Fitting a minibinder to a helical face of EspC

The binder covered a mostly helical surface of the excreted virulence factor EspC, where a stretch rich in arginine gave way to acidic side chains. The binder itself was a helical miniprotein of 86 residues. All structures and binding effects described here were computed, and none was measured.

Target sequence: MDMSSREIRLPLDEVVAVLQDLNEFVVSLDRIGARQASGTADERTVGEFVADWDVARRLARARRVISVALDGQLSEAENAEVDALCERGRFYGEGGAGSVSGDPAEL

Starting binder: PNPEELQRAIVDIVREVFEKRYGRPMSERLFQRLSDEVGEAAELVAGGADVGEVTDTLYVFLVRKVLGKVSDAEFRPIRRLVEAAQ

The predicted pose of the binder on its target:
């Protein structure tokens, strides 16, 4: 499929909610980065921000808004192509030889 | 579907993803933890809770406690089931 000619529609209210979250994350991370560069924050500050501001769940919501739109508007074949492109990403805890990270504890 | 049917459908999908990824069956302890959390989500949806919030909360649980990562493609069938249950 030609990605540059393919358009999808998103509900404006969902887009604004996602934009609000992304803006908070971008501005907050910029401020944390400036404080780390000046020595007034350390590496724990980012971890605390991600946990305290519920960043993971808010990003999961952002992804869901896009995924719902793609699911409803792309064919099965087009969605499979998008899925393949998304799987090309670099994901934390992968790609290291001899390391098993991200694997849940055996219960 | 009723909450118990939704629970079983989602748990089956997660077990299949787990076994494919890790090459082993899910332990009974992890299976029970998963079943309990998904059952709670299914009851929330049946009780009228916001489907988006339930879905996002379930995603975070799956990443943190069960699968380690969940791609959008892997999560899509689970999300579809939760959405269809409202």
């Amino acid at each position: 499929m030609d990605m540059s000619s393919r358009e999808i529609r998103l509900p404006l209210d969902e887009v604004v909610a996602v934009l609000q979250d992304l803006n908070e994350f971008v501005v907050s991370l910029d401020r944390i980065g400036a404080r780390q560069a000046s020595g007034t924050a350390d590496e724990r500050t980012v971890g605390e921000f991600v946990a305290d501001w519920d960043v993971a769940r808010r990003l999961a919501r952002a992804r869901r808004v896009i995924s719902v739109a793609l699911d409803g508007q792309l064919s099965e074949a087009e969605n499979a192509e998008v899925d393949a492109l998304c799987e090309r990403g670099r994901f934390y805890g992968e790609g290291g030889a001899g390391s098993v990270s991200g694997d849940p504890a055996e219960l | 579907p009723n909450p118990e049917e939704l629970q079983r459908a989602i748990v089956d999908i997660v077990r299949e993803v787990f076994e494919k990824r890790y090459g082993r069956p899910m332990s009974e302890r992890l299976f029970q933890r998963l079943s309990d959390e998904v059952g709670e989500a299914a009851e929330l949806v049946a009780g009228g809770a916001d489907v988006g919030e339930v879905t996002d909360t379930l995603y975070v649980f799956l990443v943190r406690k069960v699968l380690g990562k969940v791609s959008d493609a892997e999560f899509r069938p689970i999300r579809r089931l939760v959405e269809a249950a409202q």

In the starting model, the binder's third helix lay against target R57, A60, R61, R63 and R64. Its fourth helix reached target V68, D71 and D83, while binder Y22 and S27 touched the target's C-terminal tail. Each variant was made from the current lead, meaning the best design up to that point.

The first variant, D56Q with V60W, was predicted to bind worse. In the third helix, binder D56 had formed a salt bridge with target R64, and binder V60 had rested against target R57. The variant could not be placed reliably on the target, and either the lost charge or the added bulk could have been responsible.

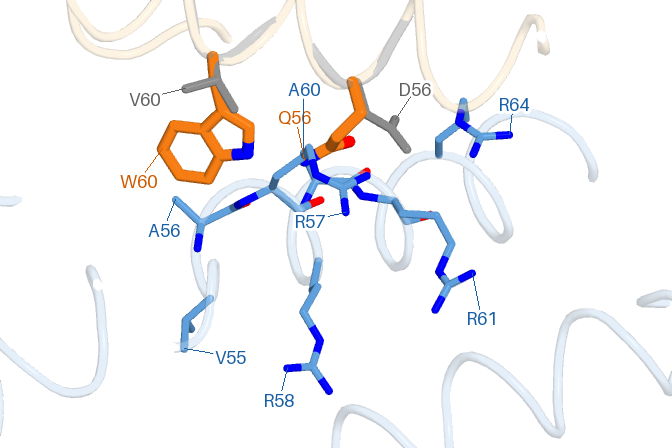
D56Q and V60W overlaid on the earlier pose near target R57, R61 and R64, with old side chains in gray, new ones in orange and target residues in blue. In every panel, a dashed line is a polar contact in that particular model; the text follows the consensus of the predictions, so the two can differ.

G52E with R79I also weakened predicted binding. Binder G52, in the third helix, had only grazed target R64. Binder R79, in the fourth, had lain across target R64, S67 and V68, hydrogen-bonding to S67 and pairing with D71. Isoleucine can make neither polar interaction, which may explain why no dependable complex emerged.

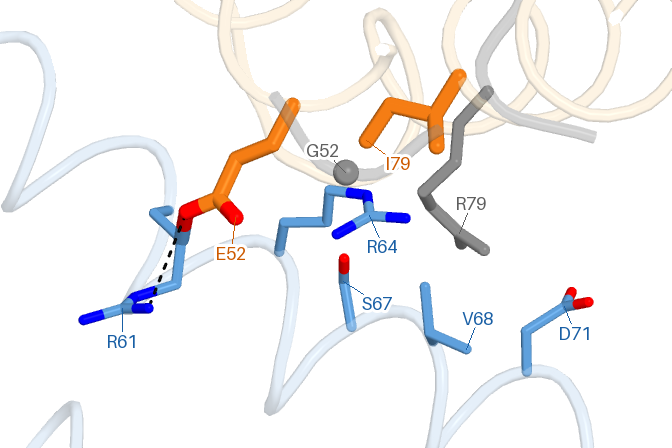
G52E and R79I beside target R64, S67, V68 and D71.

E53D and T57S were predicted to be harmless but brought no gain, so the current lead stood. Both smaller side chains in the third helix merely brushed target R57, and the originals had had little contact to lose. Binder Y22 left target P104 at no evident cost.

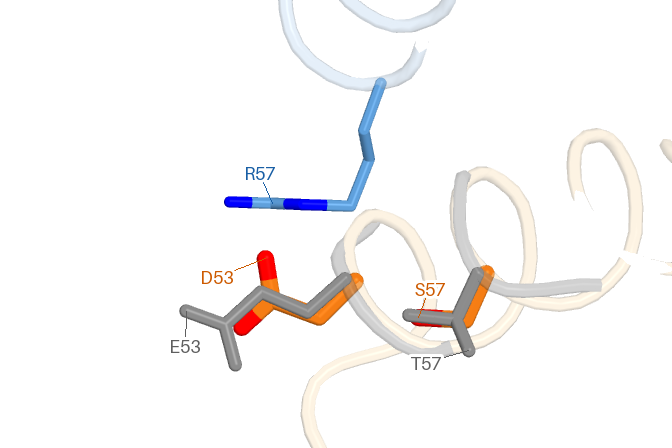
E53D and T57S near target R57.

With D56Q and G68F, predicted binding was weaker and the binder's placement uncertain. Binder G68, in a loop, had made no lasting contact. Suspicion again fell on losing the charge that paired with target R64, although replacing a flexible glycine could also have strained the loop.

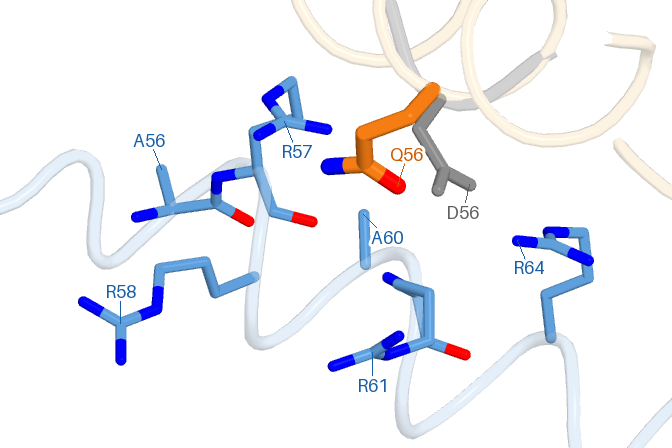
D56Q overlaid on the earlier pose near target A60, R61 and R64.

Combining V60W with A73H was predicted to be harmful. Binder V60 had sat against target R57, and binder A73, in the fourth helix, against target D83. Larger rings may have crowded these sites, but there was no trustworthy model in which to check.

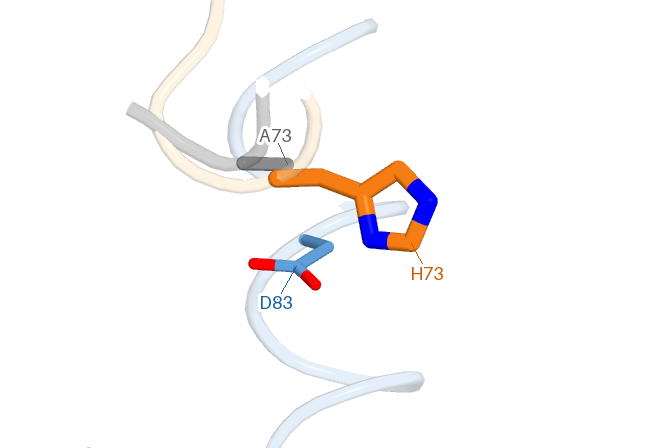
A73H beside target D83.

R29L with A73M left predicted binding about the same and was not kept. Binder position 29, in the second helix, had no steady partner before or after. The methionine retained contact with target D83 and reached E87, suggesting room for a longer, flexible side chain.

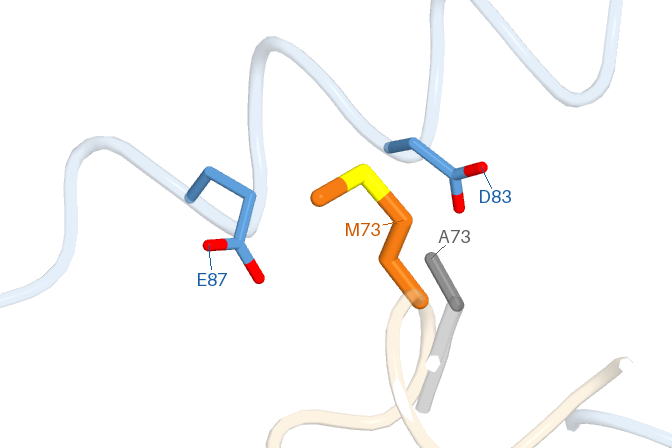
A73M with target D83 and E87.

The single change R79E was predicted to be harmful. It put a negative charge where the binder's arginine had paired with the acidic target D71, and no clear binding arrangement remained. Repulsion was a likely cause, along with the loss of arginine's long reach across target S67 and V68.

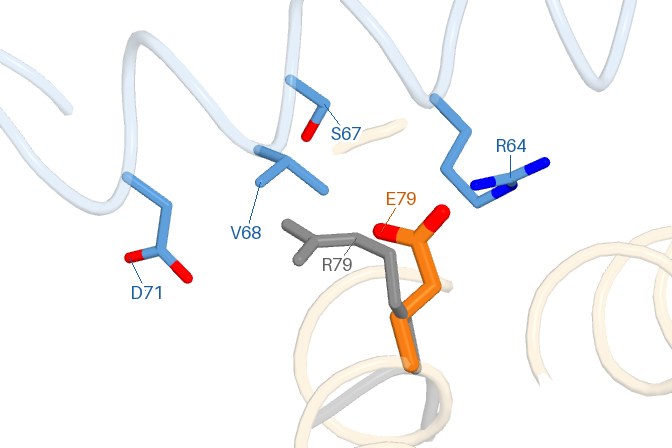
R79E overlaid on the earlier pose near target R64, S67, V68 and D71.

A variant carrying R24V and V70I, both in loops, was predicted to bind worse. Binder R24 had only skimmed target P104, while binder V70 had hydrogen-bonded to target R63 through its backbone, as isoleucine also could. The variant found no reliable placement, and these contacts did not explain why.

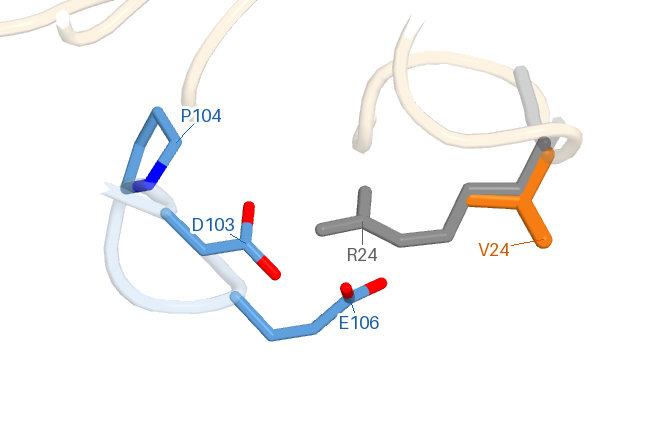
R24V overlaid on the earlier pose near target D103, P104 and E106.

S27D and L67A made no appreciable difference to predicted binding. The binder's loop serine had touched target L107 and hydrogen-bonded to its backbone, and aspartate did neither. Binder position 67, in the third helix, stayed out of steady contact, while binder K69 met target F91. The hold on the tail appeared dispensable.

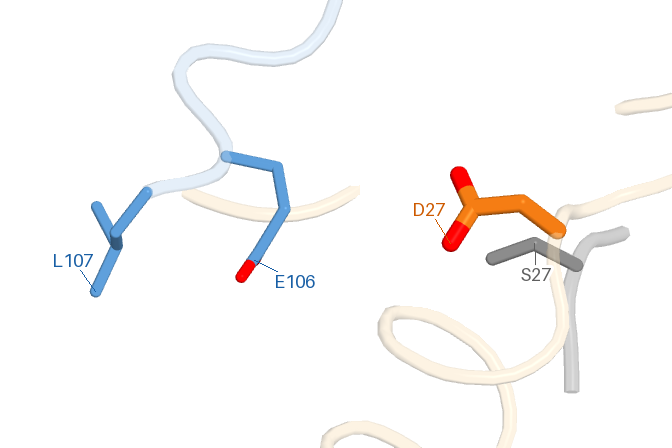
S27D near target E106 and L107.

R29K with E83D was predicted to be harmless, and the starting design remained the current lead. The lysine reached target L107, while the shorter acid in the fourth helix gave up a faint touch on target V68. Both contacts seemed peripheral.

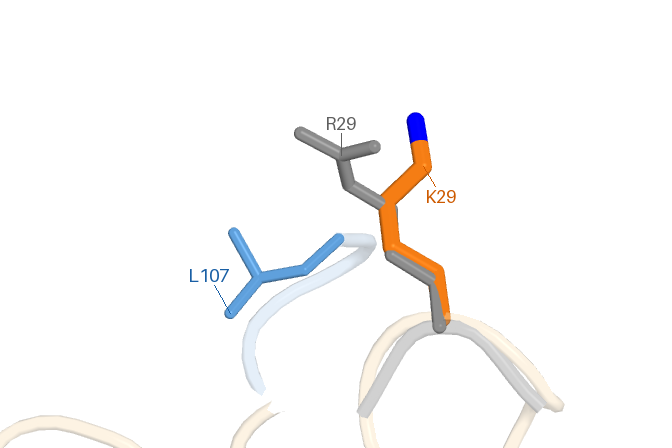
R29K beside target L107.

E53Y alone left predicted binding essentially unchanged and was not adopted. Where the binder's glutamate had lacked a steady partner, tyrosine lay against target R57. Aromatic rings suit the flat, charged end of arginine, but this added contact was not enough to improve the design.

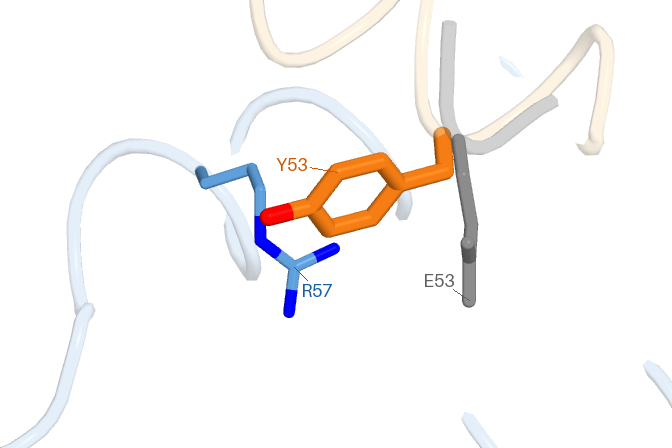
E53Y beside target R57.

E53Y together with R80H was predicted to bind far better, and this variant became the current lead. Binder Y53 again met target R57, and in the fourth helix H80 replaced arginine's salt bridge to target D71 with a hydrogen bond. Binder D56 gained packing against target A60 and R64, while some contacts lapsed, including the backbone bond from binder V70 to target R63. Since tyrosine alone had been neutral, histidine made the difference in this setting, perhaps because its shorter side chain let the helices settle differently.

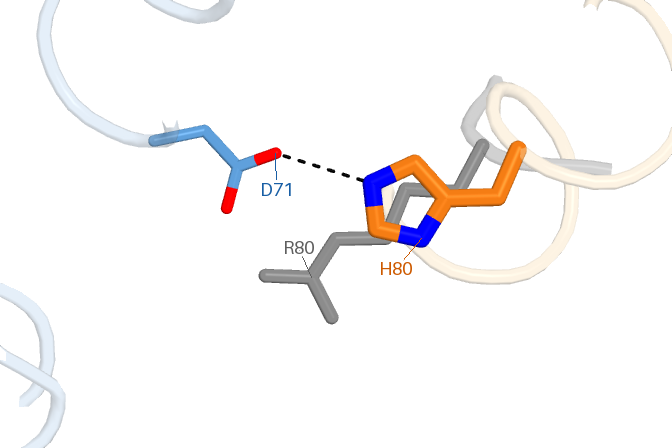
R80H beside target D71.

Changing the binder's own third-helix arginine, R64Q, was predicted to be helpful and was carried forward with Y53 and H80. The arginine had lightly touched target A56, and glutamine added only glancing contacts with target S101 and G102. These explained little, though removing a positive charge near the target's arginine-rich stretch may have eased repulsion.

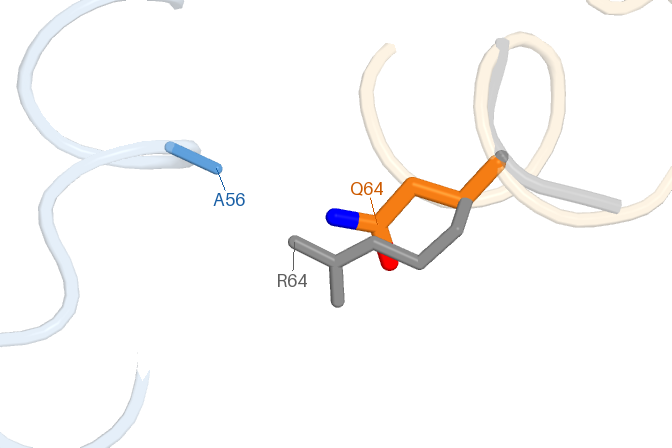
Binder R64Q near target A56.

The reversal H80R was predicted to be harmless, and the current lead kept its histidine. Arginine restored the salt bridge to target D71 while binder R76 lost its own bridge to that residue, possibly an even trade. Histidine was therefore not essential once binder Q64 was present.

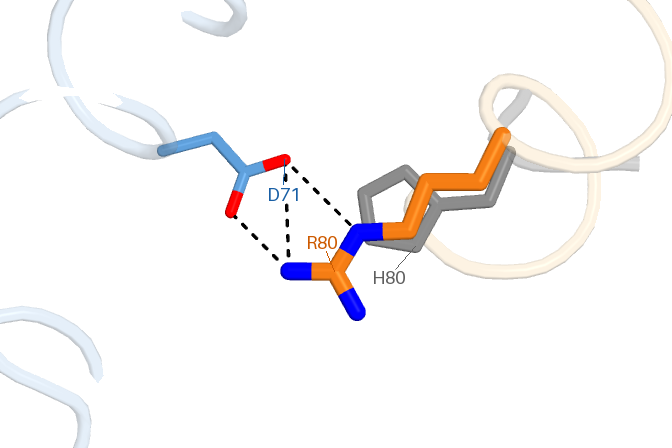
H80R beside target D71.

Predicted binding was far weaker with F18N and Y53G. Asparagine in the first helix gained a hydrogen bond to the backbone of target G102, but glycine gave up the packing against target R57. Binder D56 also lost packing against target R64, and binder R76 let go of target D71. New salt bridges to target E94 and E106 did not compensate. Glycine may have loosened the third helix, or losing phenylalanine may have disturbed the binder's core.

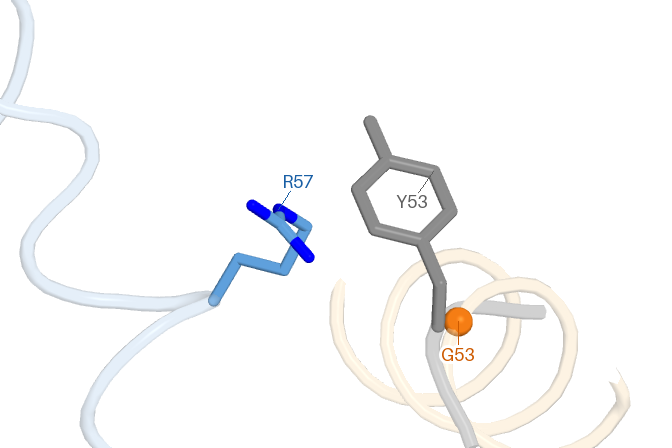
Y53G near target R57.

The variant with R29Y and D56E was predicted to bind far worse. Binder R29 had scarcely reached target E106, whereas binder D56 had nestled among target A60, R61 and R64, forming a salt bridge with the last. No convincing complex was obtained. Glutamate preserves the charge, so its extra length may have been the problem, though the tyrosine could not be ruled out.

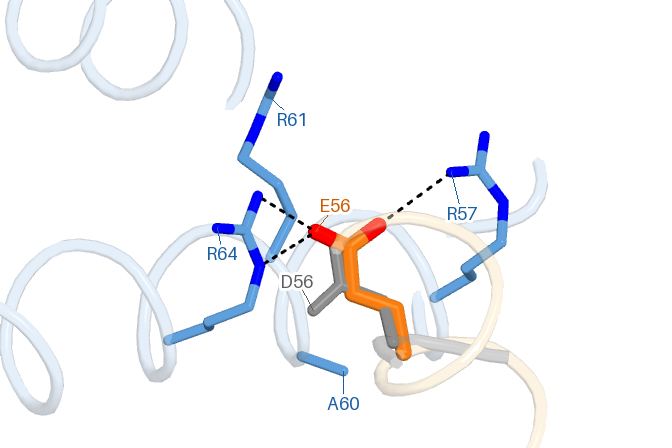
D56E among target R57, A60, R61 and R64.

F18H with R79W gave weaker predicted binding. The histidine only just reached target S101. Tryptophan lay against target V68 and D71, but lost arginine's salt bridge to D71 and its contact with target R64. As with the other replacements of binder R79, the missing positive charge was a plausible cause, although the change in the first helix may have contributed.

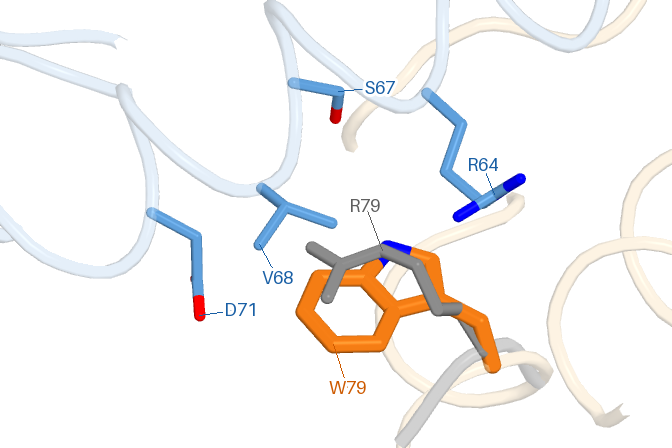
R79W with target R64, S67, V68 and D71.

The best design carried E53Y, R64Q and R80H. It was predicted to bind far better than the starting binder, and its interface was modelled with confidence.

Final binder: PNPEELQRAIVDIVREVFEKRYGRPMSERLFQRLSDEVGEAAELVAGGADVGYVTDTLYVFLVQKVLGKVSDAEFRPIRHLVEAAQ

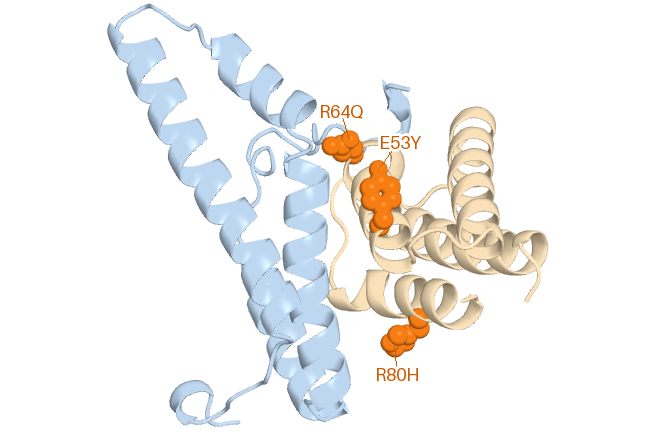
The final complex, with the target in pale blue, the binder in pale orange and the changed side chains as orange spheres.

The predictions favored a binder whose third and fourth helices matched the target's pattern of charge. They pointed most clearly to a short acid at binder position 56, facing target R64, and an arginine at binder position 79, crossing target V68 to reach D71. Every variant that replaced either was predicted to bind worse, although only R79E was tested alone. Binder K69, D72 and R76, which were never varied, added salt bridges to target E87, R63 and D83 respectively, while binder T55 and Y59 supplied packing.

Around this core, the predictions favored tyrosine at binder position 53 against target R57, neutral glutamine at binder position 64 and, alongside those, histidine or arginine at binder position 80 facing target D71. Contacts with the target's tail offered little. The changes to avoid were neutralizing or lengthening binder D56 and removing the positive charge of binder R79. On the less certain evidence of paired changes, the predictions also disfavored tryptophan at binder position 60, glycine at 53 and polar replacements for F18.